# Fitting a helical minibinder to the long helix of GrpE

A long, exposed helix offers a binder little to wrap around. On this target, the nucleotide exchange factor GrpE from an Acidobacteriota bacterium (possibly just one domain of it), hydrophobic side chains form a narrow stripe among acidic and basic ones. The chemical problem is to cover that stripe while accommodating the charges beside it.

The target sequence: MELSKEQRKFYEETREMARKEIEDIEKKIEEELARVKQRLIDLQNAKKAARQIYDGACSRLGVKSDLAESTVDIPKEMSS

The starting binder, 90 residues forming two helices: LKEVDRKIAKTLKKIVKTAAKMRKVMRDFHKAIEDLAENNAATPEAVRKVREKFKRQSAKLRKKLRKLMAEVFGLVDEDERLEAEAKASV

Computed backbone of the complex, before any changes:
Amino acid sequence: MELSKEQRKFYEETREMARKEIEDIEKKIEEELARVKQRLIDLQNAKKAARQIYDGACSRLGVKSDLAESTVDIPKEMSS
Amino acid sequence: LKEVDRKIAKTLKKIVKTAAKMRKVMRDFHKAIEDLAENNAATPEAVRKVREKFKRQSAKLRKKLRKLMAEVFGLVDEDERLEAEAKASV
């Protein structure tokens, strides 16, 4: 019923190994998600700047700005 | 333009779902290790079996995630090119 000294040591080493493996993978996933998020933020900023240029041109020509808004929503799960 | 944005959003949803599945696989791995200890069944063979299952499951999901990441980067590159073309034609 009780763990031997060797079994307890093996279990503790196994728990630490599992924790490290999980931590490494989790860190890599977070890094990849952060890269995607930054790339999308850059794209959104480019789209915003392009829209401001288009709206200004429409104003100078006296026409209604009719450019459809084209944005990509970044899922909340990627914000952390 | 709109079609590319829709594809990006769809692929991002797949990325989120795949990441959630990966987190579930990690939780299952942790629980399986804890269960072995609680039942005094943490033998080297039992631990190896649990670790191999985790490695297979995580490798499959990591491959899928990498493929989805490459897809979204390609779509973002396309969207940027189309935005630059629209800006140049103003």

All structures and outcomes here are computed predictions, and none comes from an experiment. Each step makes one or more mutations in the parent sequence, meaning the best design so far, and is judged against it.

## Step 1: D5V, I33T and E83Q

Binder Asp5 and Glu83 both form salt bridges with target Lys47, and Asp5 also hydrogen-bonds to target Ser70. Binder Ile33 rests on target Thr14. Together the mutations are expected to lower affinity for the target.

Val5 lies against target Ser70 and Val72, while Thr33 and Gln83 make hydrogen bonds involving backbone atoms. Neither salt bridge survives, which is a plausible cost, though the three effects cannot be separated.

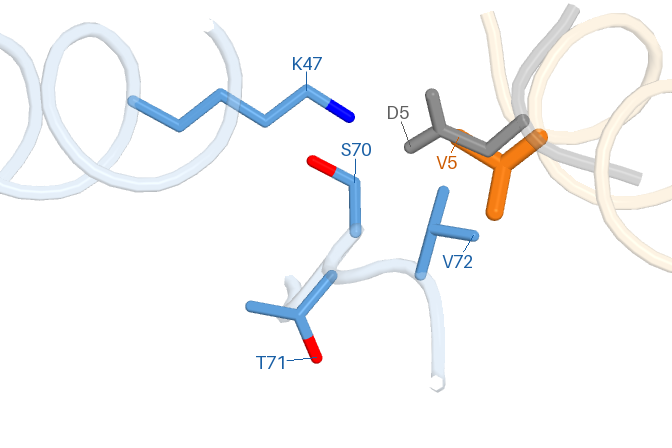
D5V beside target Lys47, Ser70 and Val72, with the old side chain gray, the new one orange and target residues blue. Throughout, dashed lines are the polar contacts of just the one model drawn; some don't hold up in repeat predictions, and the text doesn't count them.

## Step 2: K2A and V47M

Binder Lys2 only grazes target Ala68, whereas binder Val47 sits against target Phe10 and Thr14. Once both mutations are in the sequence, predicted affinity is much lower.

The binder can no longer be placed reliably, so there are no new contacts to read. Methionine may be too long for the space valine fills, but K2A could also be responsible.

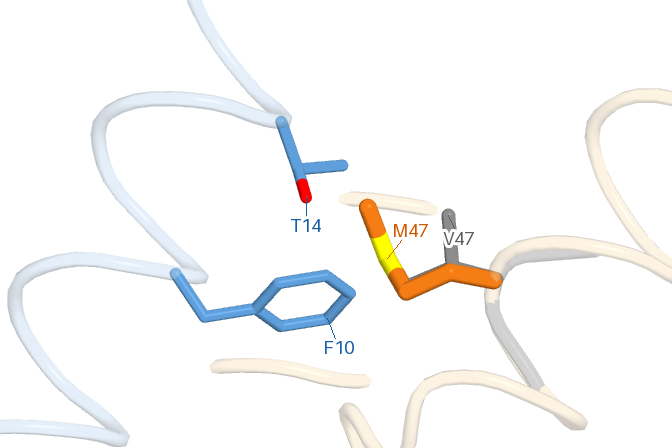
V47M near target Phe10 and Thr14, with the variant laid onto the earlier design's pose.

## Step 3: K2A and F73W

The peripheral Lys2 now changes together with binder Phe73, which lies across target Arg35, Val36 and Arg39. With this pair, modelled binding goes down sharply.

Again no dependable arrangement emerges. An indole might crowd the space between the arginines, but this step and the previous one share K2A, so neither larger side chain can be blamed alone.

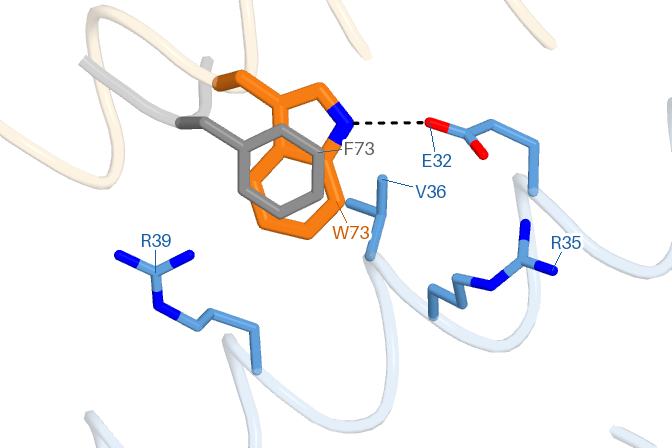
F73W with target Glu32, Arg35, Val36 and Arg39.

## Step 4: M26G

Met26, on the binder's first helix, contacts target Ile22 and Ile25. The predicted effect of M26G on affinity is beneficial, and it enters the parent sequence.

Glycine hardly reaches Ile22, but the neighbouring contacts rearrange. Binder Arg23 gains target Ile29, binder Leu65 gains target Glu32, and binder Phe54 trades target Ile25 for Glu21. Glycine usually destabilizes a helix, so the gain suggests that removing bulk here lets the two proteins settle together more comfortably.

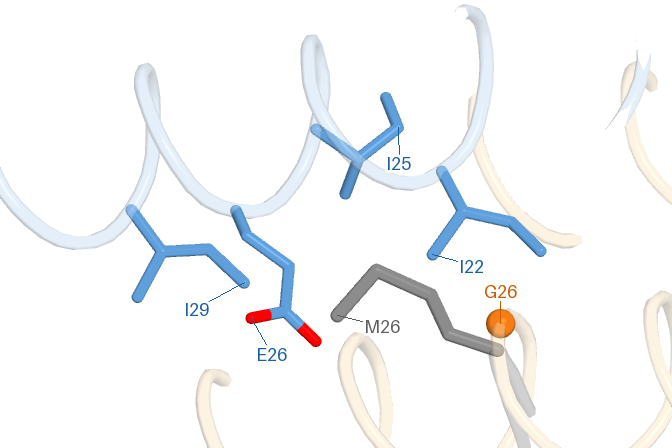
M26G with target Ile22, Ile25, Glu26 and Ile29.

## Step 5: M22Y

One turn away, binder Met22 leans on target Ile29. Relative to the parent sequence, M22Y is predicted to be strongly detrimental to binding.

Tyrosine reaches both Ile25 and Ile29 of the target, yet binder Phe29 loses target Ile22, and binder Glu34 loses its hydrogen bond to target Tyr11. The rigid ring probably gains local contact at the expense of the fit further along.

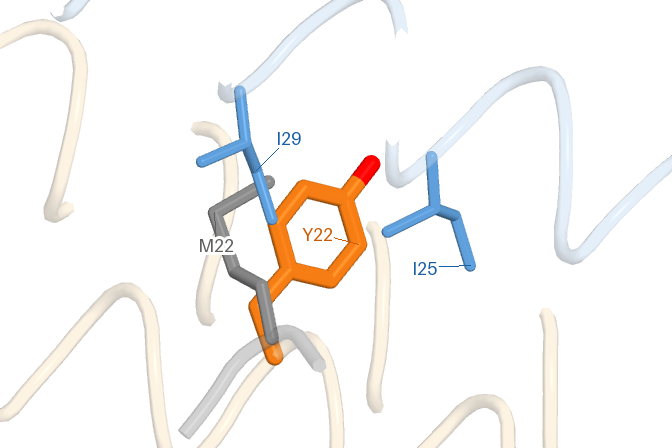
M22Y with target Ile25 and Ile29.

## Step 6: F73D and D79L

Binder Phe73 covers target Val36 and its flanking arginines, while binder Asp79 touches target Leu43 and pairs with target Lys47. With both replaced, binding drops steeply in the model.

The complex has no trustworthy geometry. Losing the cover over Val36 and losing the salt bridge are both reasonable explanations, and this step cannot distinguish them.

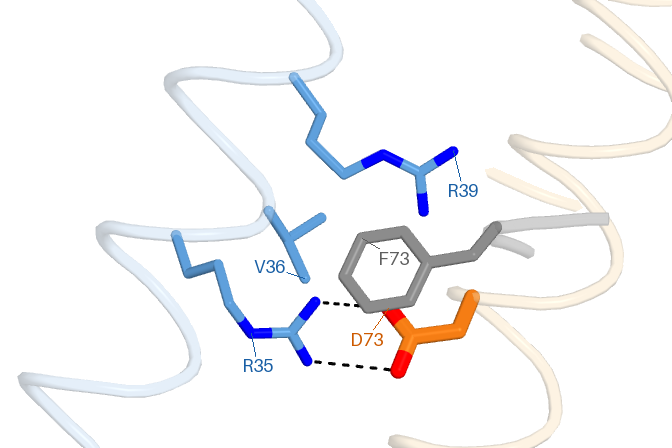
F73D with target Arg35, Val36 and Arg39.

## Step 7: R23N

Binder Arg23 lies along target Ile29 and forms a salt bridge with target Glu30. R23N is expected to lower affinity greatly.

This mutation alone leaves the binder's placement uncertain. Arginine offers a long aliphatic stem with a positive tip, and asparagine presumably lacks both the reach and the charge for this hydrophobic patch with acidic edges.

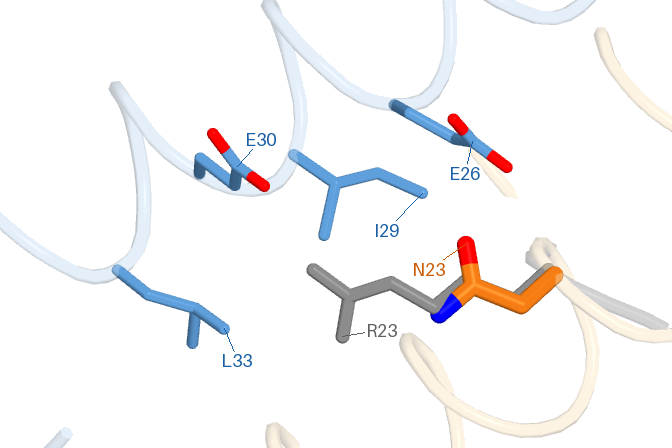
R23N with target Glu26, Ile29, Glu30 and Leu33.

## Step 8: R62D

Binder Arg62 sits against target Lys28, bringing like charges together. Once R62D is in the sequence, predicted affinity is essentially unchanged, and the mutation is not kept.

Aspartate does form a salt bridge with Lys28. Its benefit may be offset by desolvation or by aspartate's poor helix propensity.

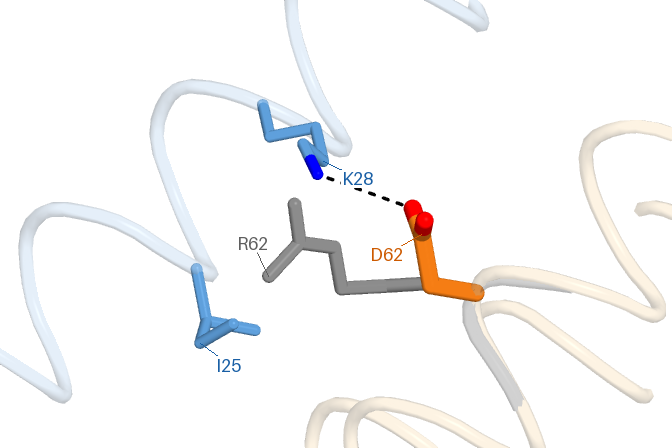
R62D with target Ile25 and Lys28.

## Step 9: E34R and K87R

Binder Glu34 pairs with target Arg15 and hydrogen-bonds to target Tyr11. Far away, binder Lys87 contacts target Ile53. With these mutations, computed binding goes down markedly.

Arg87 keeps Ile53 and adds target Ala50, but Arg34 finds no stable partner. Reversing the charge beside Arg15 is the likelier cause, although it is not tested alone.

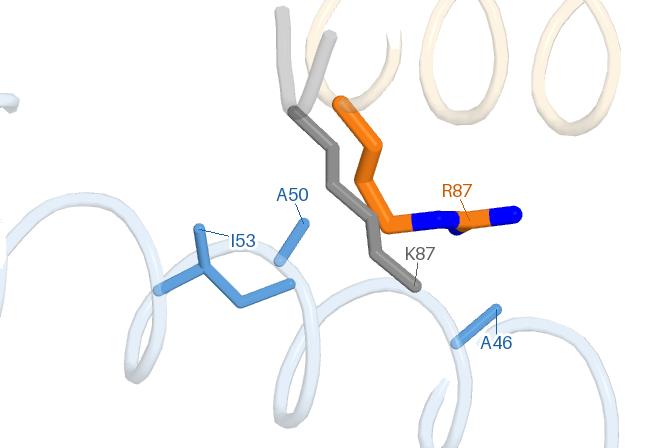
K87R with target Ala46, Ala50 and Ile53.

## Step 10: I15T, I33S and R51A

Binder Ile15 brushes target Leu33 and Met78, and binder Ile33 meets target Thr14. Binder Arg51 lies on target Met17 while pairing with Glu21. The expected effect on affinity is detrimental.

The binder shifts on the target. Ser33 hydrogen-bonds with target Tyr11 and Arg15, but Thr15 and Ala51 make only glancing contact, and binder Met22 and Arg23 both leave target Ile29. The new polar contacts apparently do not repay the lost packing and salt bridge.

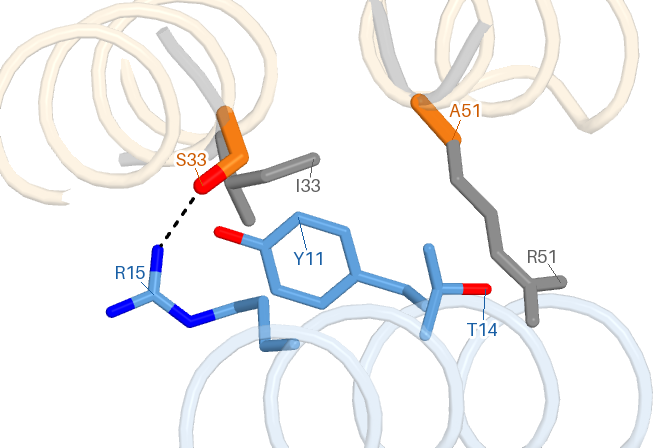
I33S and R51A near target Tyr11, Thr14 and Arg15, with the old binder laid onto the new pose.

## Step 11: P44W, M69I and F73M

On the binder's second helix, Pro44 touches target Phe10, Met69 meets target Glu32 and Val36, and Phe73 spans target Arg35, Val36 and Arg39. This combination is predicted to be neutral for binding, so the parent sequence stands.

Ile69 and Met73 keep the same partners, while Trp44 only skims Phe10. The surface around Val36 seems to accept different hydrophobic shapes, with no strict need for a ring.

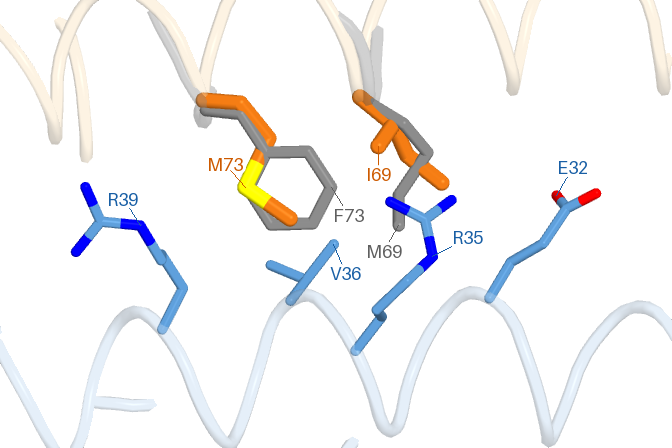
F73M and M69I with target Glu32, Arg35, Val36 and Arg39.

## Step 12: D79L

Binder Asp79, which contacts target Leu43 and pairs with Lys47, now changes alone. Modelled binding drops severely.

No reliable complex is predicted. Leucine might suit Leu43, but it cannot complement the lysine's charge, which appears to matter more. D79L is enough to account for the size of the loss in step 6, leaving the effect of F73D unknown.

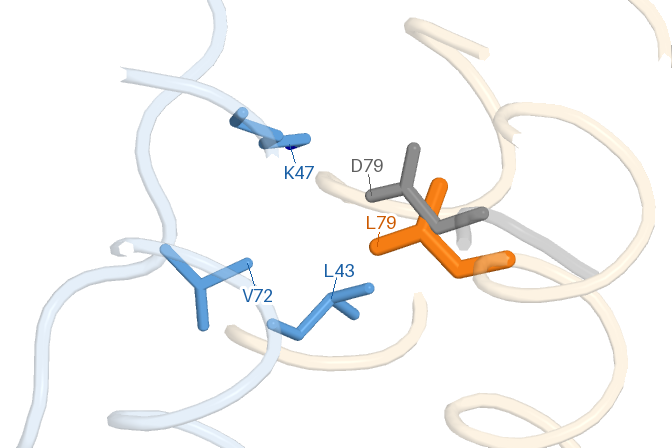
D79L with target Leu43, Lys47 and Val72.

## Step 13: R62M and D77E

Binder Arg62 adjoins target Lys28, and binder Asp77 forms a salt bridge with target Arg39. The two mutations are expected to leave affinity about the same, and the parent sequence is retained.

Met62 stays against Lys28 without the repulsion, while Glu77 keeps only marginal contact with Arg39. Either both changes matter little, or a gain and a loss cancel.

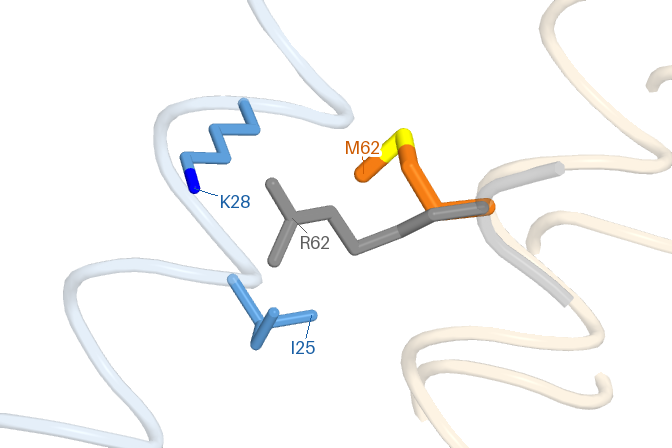
R62M with target Ile25 and Lys28.

## Step 14: L1H, M22F and R51Y

Binder Leu1 lightly touches target Ser70, Met22 rests on target Ile29, and Arg51 engages target Met17 and Glu21. Once all three are replaced, predicted affinity is far lower.

His1 remains peripheral. Phe22 moves onto target Ile22, Ile25 and Glu26, and Tyr51 covers target Thr14, Met17 and Ala18 without the salt bridge. The result echoes step 5 and suggests that position 22 tolerates rings poorly, though losing Arg51 may contribute.

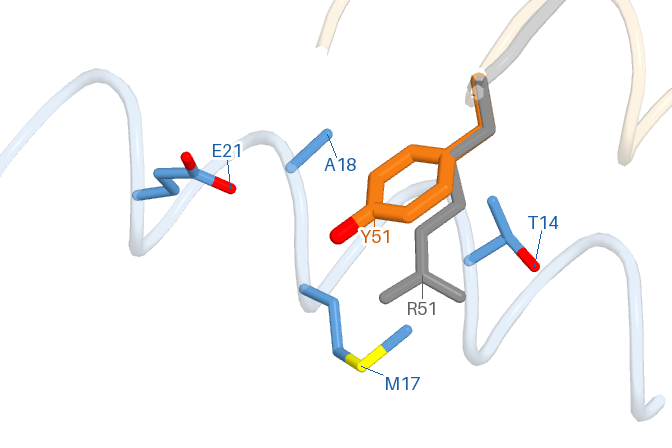
R51Y near target Thr14, Met17, Ala18 and Glu21, with the old binder laid onto the new pose.

## Step 15: M69V and E83L

Binder Met69 contacts target Glu32 and Val36, and binder Glu83 pairs with target Lys47. With these mutations, predicted binding goes up, and both join the parent sequence.

Val69 retains Val36, Leu83 lies against target Ala46 and Lys47, and binder Ile15 closes onto target Met78. With binder Asp5 and Asp79 still available to the lysine, position 83 may be more useful as hydrophobic cover. The credit nevertheless belongs to the pair.

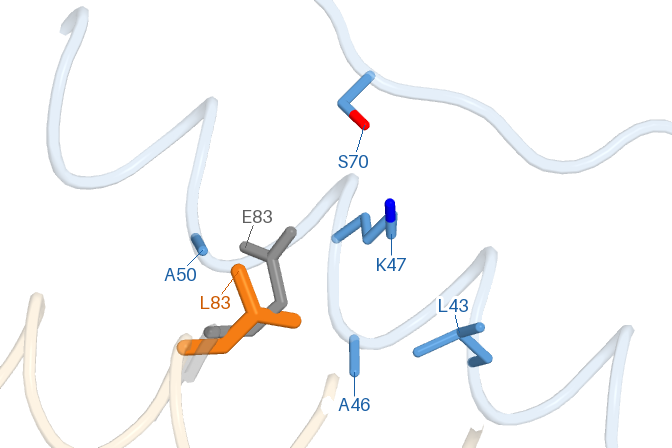
E83L with target Leu43, Ala46, Lys47 and Ala50.

## Step 16: H30M, R62M and K87V

Binder His30 scarcely reaches target Ile22, Arg62 abuts target Lys28, and Lys87 touches target Ile53. The computed effect on affinity is beneficial, and all three mutations are carried forward.

Met30 spreads across target Arg15, Ala18, Arg19 and Ile22, Met62 stays on Lys28, and Val87 covers target Ala50 and Ile53. Binder Arg66 gains a salt bridge to target Glu32, while binder Arg23 loses the one to target Glu30 but pairs with Glu26. Added nonpolar contact at positions 30 and 87 is the likely benefit, since earlier variants at 62 were neutral, but no mutation is isolated.

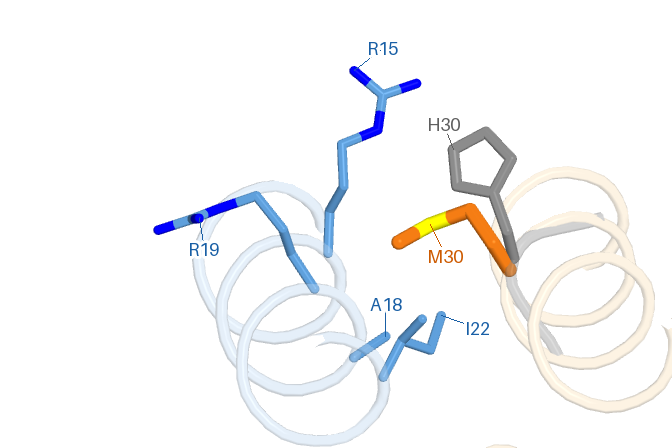
H30M with target Arg15, Ala18, Arg19 and Ile22.

## Step 17: V16D

Binder Val16 rests against Pro75 and Glu77 in the target's C-terminal loop. Relative to the parent sequence, V16D is predicted to be detrimental to binding, and it is set aside.

Aspartate gives up that packing and places a negative charge near Glu77, so repulsion probably adds to the cost. Binder Arg23 also loses its pairing with target Glu26.

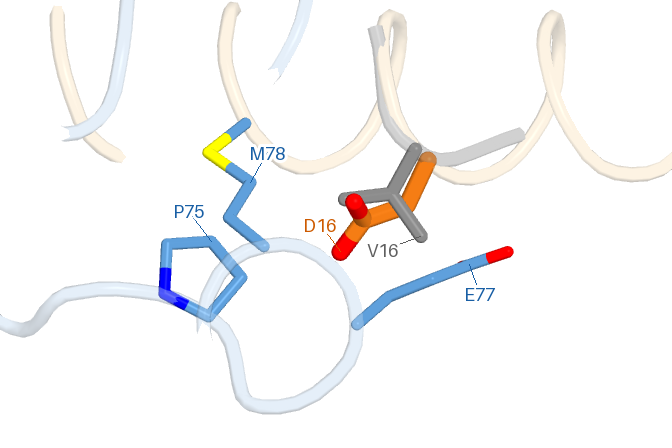
V16D with target Pro75, Glu77 and Met78.

## The resulting design and what the target asks for

The best design comes from step 16 and carries M26G, H30M, R62M, M69V, E83L and K87V. It ranks far above the start, and its interface is predicted with confidence.

Its sequence: LKEVDRKIAKTLKKIVKTAAKMRKVGRDFMKAIEDLAENNAATPEAVRKVREKFKRQSAKLMKKLRKLVAEVFGLVDEDERLLAEAVASV

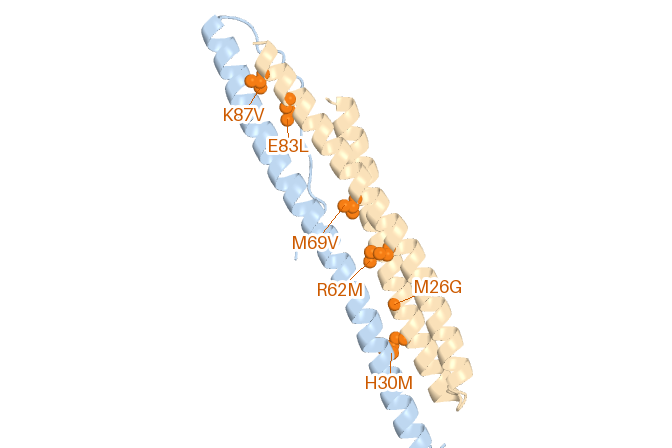
The whole final complex, with the target pale blue, the binder pale orange and side chains that differ from the start as orange spheres.

The predictions favor moderately sized hydrophobic side chains along the whole stripe. Binder Val47 and Ile33 cover the region of target Phe10 and Thr14, and Phe29 and Met30 cover target Ala18 and Ile22. Further along, binder Val69 and Phe73 meet target Val36, and Leu83 and Val87 surround target Ala50. The middle seems to need clearance: glycine is favored over methionine at binder position 26, and methionine over an aromatic ring at 22.

They also favor keeping particular charges. The clearest cases are binder Arg23, facing target Glu26 and Glu30, and binder Asp79, facing target Lys47. Combined mutations give weaker support for binder Asp5, Glu34 and Arg51. Other salt bridges seem optional, since adding one at position 62 brings no predicted gain and the one at 83 can be given up. The changes to avoid are bulk at position 22, removal of the charged side chains at 23 and 79, and like charges placed opposite target Glu77 or, probably, Arg15.